How can a small helical binder hold a patch of strand edges and loops, where oily side chains lie among acidic groups and exposed backbone? Burying nonpolar surface pays, but polar groups that lose their water generally need new partners.

The target is an amine oxidase domain-containing protein from Alphaproteobacteria, and the binder is a 68-residue minibinder. All structures and binding effects here are computed, so however plausible, they remain unmeasured predictions.

Target: MRIGIIGAGMAGLSCAHALRDQGHHPVLFDKSRGPGGRMSTRRIDTPLGEAAFDHGAQYLTARDPAFVAQVDRWAQAGHVARWSPAGSDAWVGTPAMNAPVRAMASDLDVRWNMAIDSLHHDGEWRIGDERYDVAIVAVPAEQVAPLVATHDGALADAARSAVSDPCWTVMAAFDGPVPLACDRVTDLGAIGSAVRNSAKPGRTGPEAWVLQAKADWSREHLEDTPDMVEQALLAAFADHIGAASPNVIATSAHRWRYAKTNALDRGAFWNADIQLGACGDWLLGPRIEAAWLSGQRLASLVGPTGSTAAEGDH

Starting binder: SDDDEEDEEIERLVKKFLRLARKMIEKNPKRKKELAKIYFKIHKMIKRNDPFEEIAGLVRKNIRELEQ

Each design edits the parent, the best binder so far, and is compared with it.

## Design 1

Q: In the binder's second helix, Lys33 forms a salt bridge with target Asp175, and Leu35 grazes target Pro47. What do K33W and L35W do?

A: Computed binding goes down, so the parent stays. Trp33 rests against target Asp175 and Asn247, while Trp35 still only grazes Pro47. The added bulk may bury too little to repay the lost charge pair.

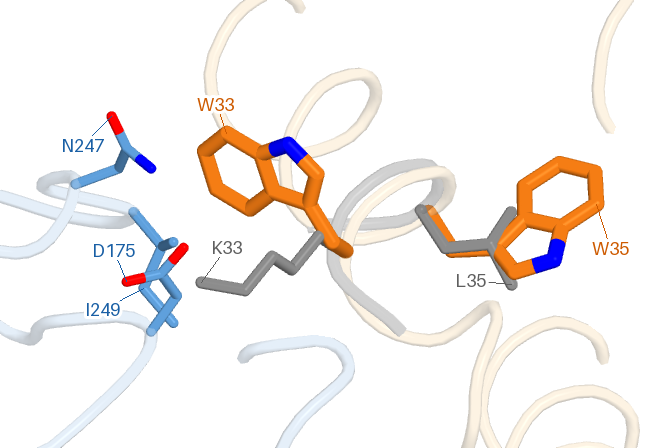
K33W and L35W near target Asp175, Asn247 and Ile249, with old side chains gray, new ones orange and target residues blue. These views use one predicted model apiece and draw its polar contacts as dashes; a bond that most other predictions lack is treated as absent in the text.

## Design 2

Q: Binder Asp4 has no lasting target contact. Tyr39, in the second helix, lies against target Thr46 and Pro47 and hydrogen-bonds to the backbone of Asp45. How do D4E and Y39F fare?

A: Predicted affinity increases, and both edits carry forward. Phe39 keeps the packing without the hydrogen bond, Glu4 makes no lasting contact, and binder His43 loses touch with target Ile44. Perhaps the hydroxyl costs more to bury than its bond returns, though neither edit is tested alone.

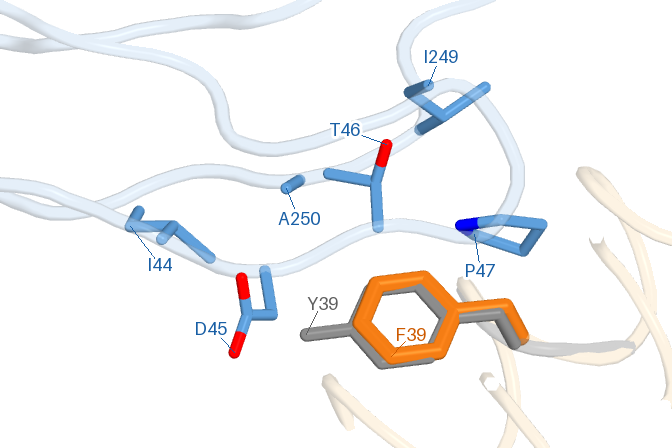
Y39F beside target Asp45, Thr46 and Pro47.

## Design 3

Q: Binder Leu18, in the first helix, lies against target Asp45, Thr46 and Pro47; Phe40, in the second, covers target Val248, Ile249 and Ala250. What follows from L18D and F40Y?

A: The pair is expected to reduce affinity sharply and is dropped. No reliable binding pose emerges. Asp18 would put negative charge beside target Asp45, and Tyr40 would bring a hydroxyl to a nonpolar patch; either could be responsible.

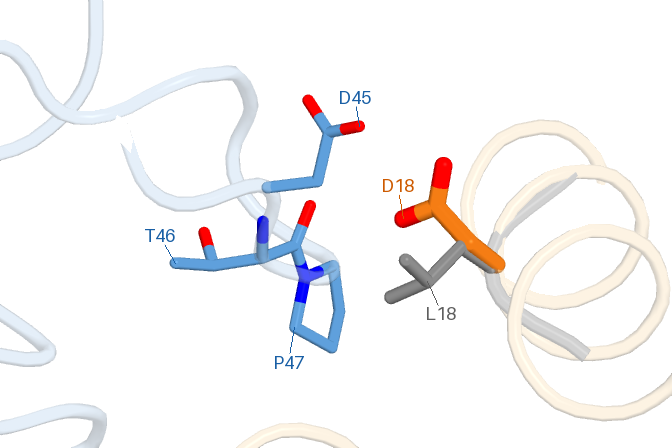
L18D, overlaid on the parent's pose, with target Asp45, Thr46 and Pro47.

## Design 4

Q: Binder Ile25, in the first helix, touches target Pro47, while Lys44 has no lasting target contact. What happens with I25F and K44T?

A: Computed binding goes down steeply, and the parent stands. Phe25 meets target Leu48 instead of Pro47, and Thr44 stays unengaged. Binder Lys33 loses its salt bridge and Phe40 loses target Ala250, suggesting that the larger ring may shift the fit.

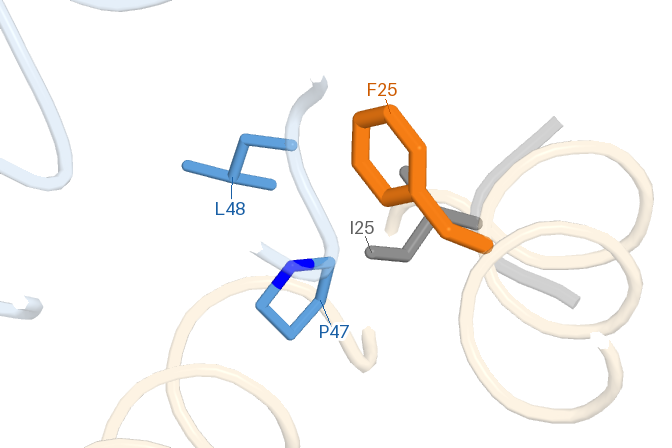
I25F beside target Pro47 and Leu48.

## Design 5

Q: Binder Lys32, in the second helix, touches target Leu48 and hydrogen-bonds to the backbone of Asp175. Phe40 covers target Val248 through Ala250. What if K32F and F40K exchange their chemistries?

A: Predicted affinity decreases greatly, so neither is kept. The binder's placement becomes uncertain. A charge at position 40 probably suits the nonpolar patch poorly, and Phe32 has no side-chain hydrogen-bond donor.

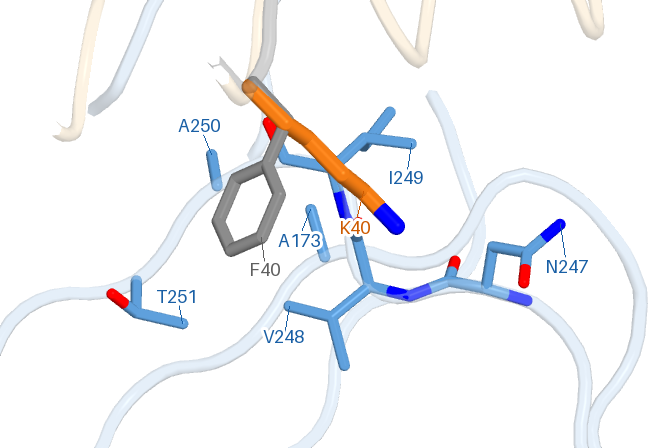
F40K, overlaid on the parent's pose, with target Val248, Ile249 and Ala250.

## Design 6

Q: Binder Phe39 rests on target Thr46 and Pro47. Further along that helix, Lys47 pairs with target Glu230 and hydrogen-bonds to Thr251's backbone and side chain. How do F39E and K47E fare?

A: Down goes computed binding, by a wide margin, and the parent remains. There is no dependable pose. Glu47 would likely repel target Glu230, while Glu39 would replace a packing ring with a charge near target Asp45.

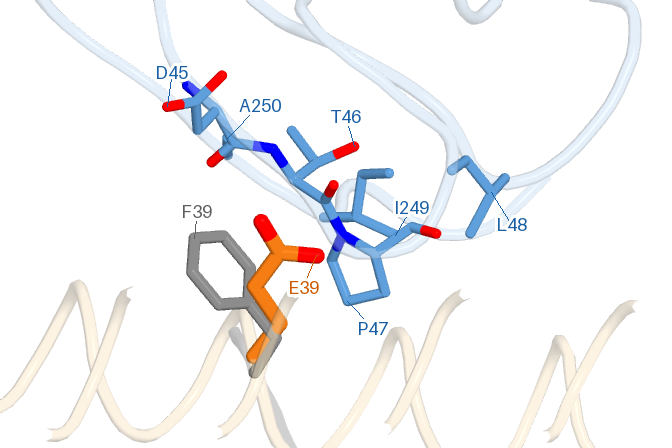
F39E, overlaid on the parent's pose, with target Asp45, Thr46 and Pro47.

## Design 7

Q: In the binder's second helix, Leu35 brushes target Pro47, while His43 touches target Ala250 and hydrogen-bonds to the backbone of Thr251. What do L35P and H43M bring?

A: They are expected to reduce affinity greatly and are discarded. The complex cannot be placed reliably. Proline may disrupt the helix, and methionine cannot reproduce histidine's hydrogen bond.

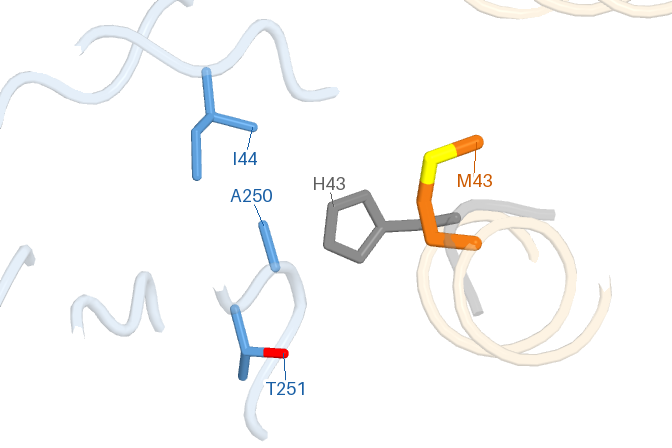
H43M near target Ile44, Ala250 and Thr251.

## Design 8

Q: Binder Arg22, in the first helix, forms a salt bridge with target Asp45, hydrogen-bonds to Thr46's backbone and touches Pro47 and Gly49. Binder Ile25 also touches Pro47. What comes of R22I and I25L?

A: Predicted affinity decreases sharply; the parent stays. No trustworthy pose results. Losing arginine's polar bonds seems the likelier cause, although the change in shape at position 25 could contribute.

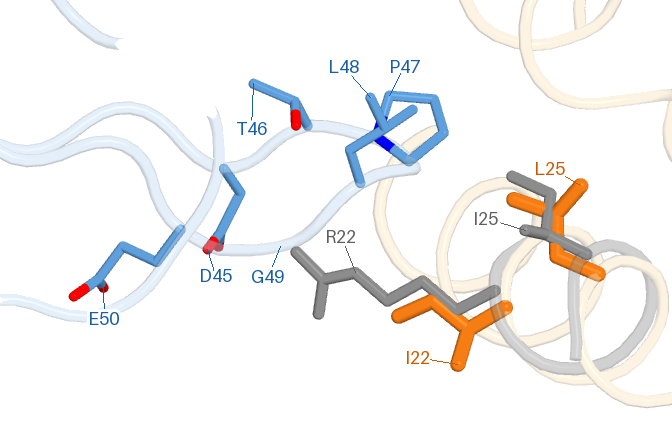
R22I and I25L, overlaid on the parent's pose, with target Asp45 through Glu50.

## Design 9

Q: Binder Lys33 pairs with target Asp175, and Phe39 lies against target Thr46 and Pro47. What is the effect of K33P and F39Y?

A: A large drop in computed binding rules out this pair. Tyr39 regains its hydrogen bond to target Asp45's backbone, while Pro33 has no lasting contact. Since the starting binder accommodates tyrosine, helix distortion by proline is the stronger suspect.

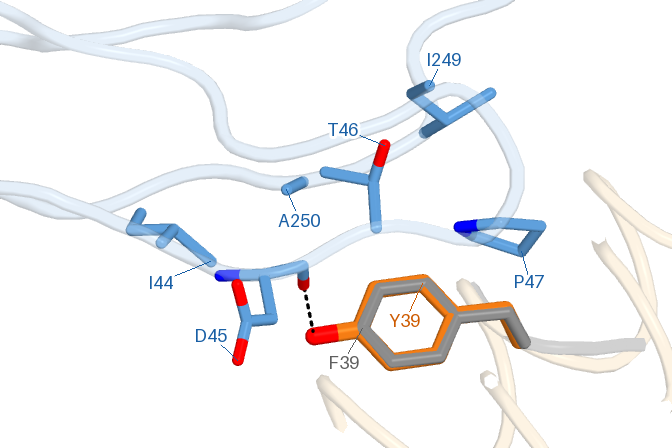
F39Y beside target Asp45, Thr46 and Pro47.

## Design 10

Q: In the binder's second helix, Ala36 touches target Ile249, and Lys44 has no lasting partner. What do A36L and K44Q do?

A: Together they are expected to enhance affinity, giving a new parent. Leu36 reaches target Pro47, Leu48, Asp175 and Ile249, while Gln44 skims target Thr251. Leucine plausibly fills space that alanine leaves open, though its share is not isolated. The gain comes despite binder Lys33 losing its salt bridge and Arg22 losing target Gly49.

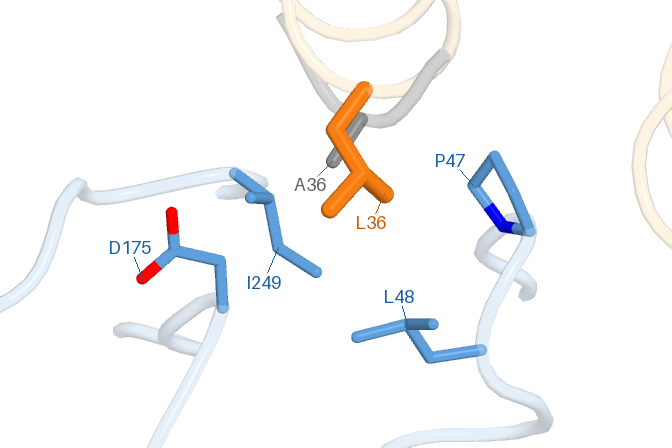
A36L among target Pro47, Leu48, Asp175 and Ile249.

## Design 11

Q: Binder Glu26, in the first helix, has no lasting target contact. Lys32 touches target Leu48 and bonds to Asp175's backbone. How do E26K and K32R compare?

A: Predicted affinity is about the same, so the parent is retained. Arg32 repeats lysine's contacts and Lys26 adds none, which may explain the tie.

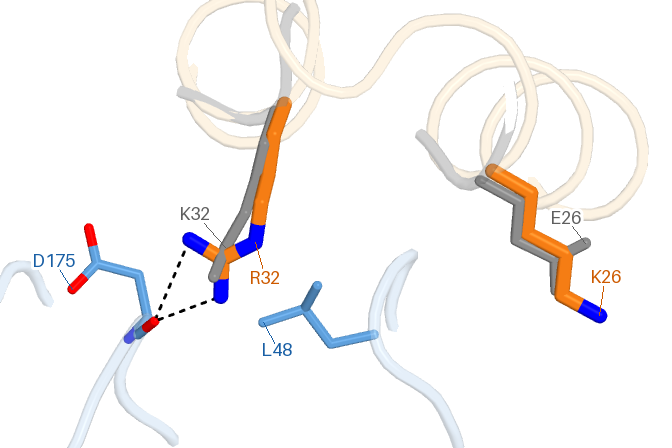
K32R and E26K, with target Leu48 and Asp175.

## Design 12

Q: Binder Arg22 engages target Asp45, Thr46 and Pro47, and binder Lys47 engages target Glu230 and Thr251. What happens with R22A and K47R?

A: Computed binding goes far down, and both edits are dropped. The pose is unresolved. Alanine cannot supply Arg22's polar bonds, a likely cause; Arg47 keeps the charge, but its fit is unknown.

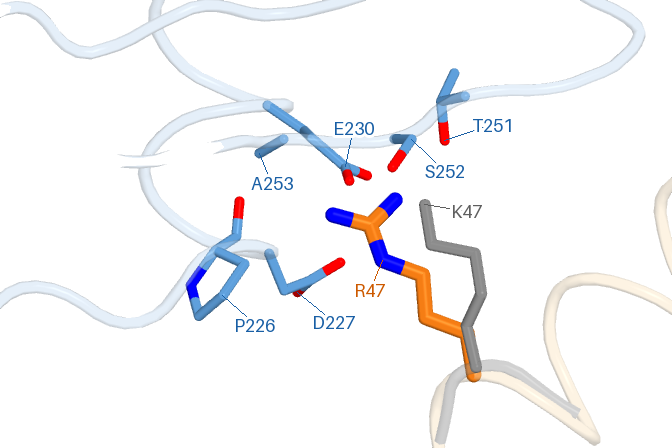
K47R, overlaid on the parent's pose, with target Glu230, Thr251 and Ser252.

## Design 13

Q: Binder Arg22 holds the target's Asp45 to Pro47 stretch, while Phe40 covers target Val248 through Ala250. What follows from R22L and F40N?

A: The parent stays, as predicted affinity decreases steeply. No credible pose appears. Leucine cannot form a salt bridge, and small, polar asparagine would probably cover the nonpolar patch poorly.

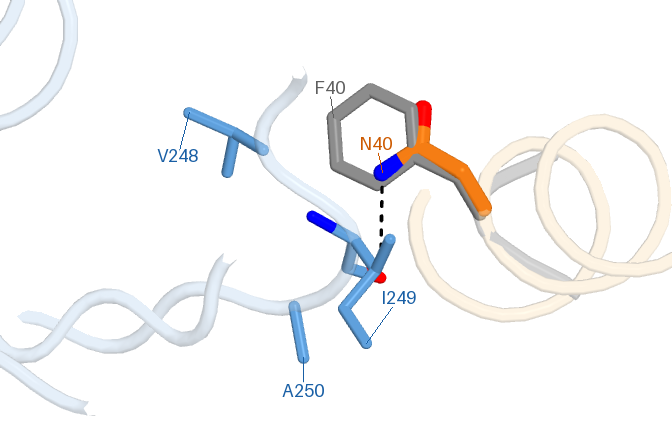
F40N beside target Val248, Ile249 and Ala250.

## Design 14

Q: Neither Glu6 nor Glu26, in the binder's first helix, has a lasting target contact. What do E6R and E26K do?

A: Computed binding goes up, and both are kept. Neither new residue makes a lasting contact, so contacts do not explain the gain. Added positive charge might suit this acidic site, but E26K brings no clear gain alongside K32R in design 11.

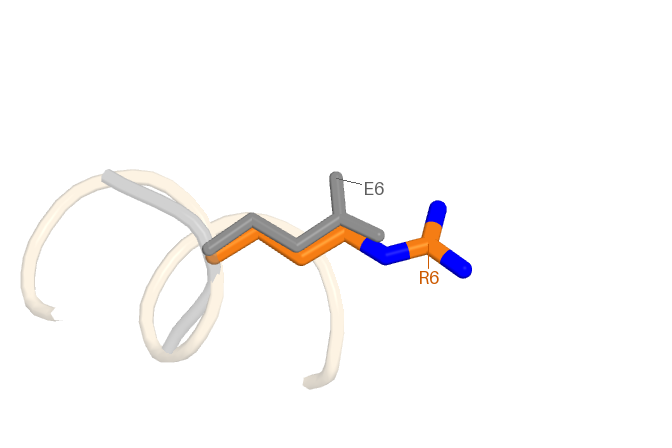
E6R, with no target residue near enough to draw.

## What the target favors

Design 14 is the best overall, carrying D4E, E6R, E26K, A36L, Y39F and K44Q. Its interface is confidently modelled, and its predicted affinity is far above the starting binder's.

Final binder: SDDEERDEEIERLVKKFLRLARKMIKKNPKRKKELLKIFFKIHQMIKRNDPFEEIAGLVRKNIRELEQ

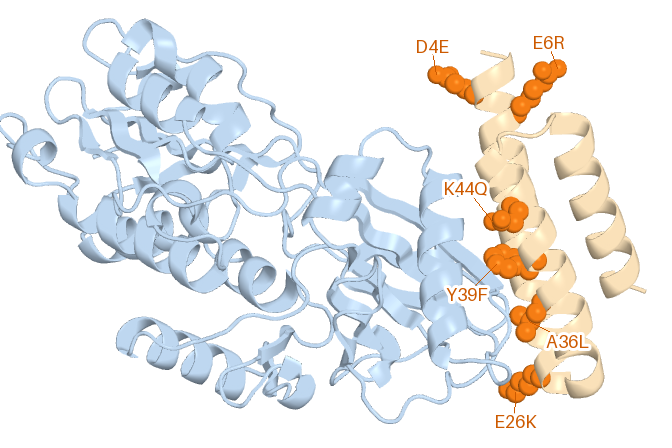
The final complex, with the target pale blue, the binder pale orange and side chains that differ from the start as orange spheres.

The predictions favor a nonpolar center: binder Leu18, Ile25 and Phe39 around target Pro47, Phe40 over target Val248 through Ala250, and Leu36 bridging both patches. Around it, they favor positive side chains and hydrogen-bond donors: binder Arg22 at target Asp45 and Thr46, Lys47 at target Glu230 and Thr251, and His43 at Thr251's backbone. Lysine or arginine appears to serve at binder position 32, beside target Leu48.

They disfavor polar replacements in the center, loss of Arg22, acids facing target acids, prolines in the second helix and extra bulk at position 25. Because the edits come in pairs, each single-position preference remains an inference.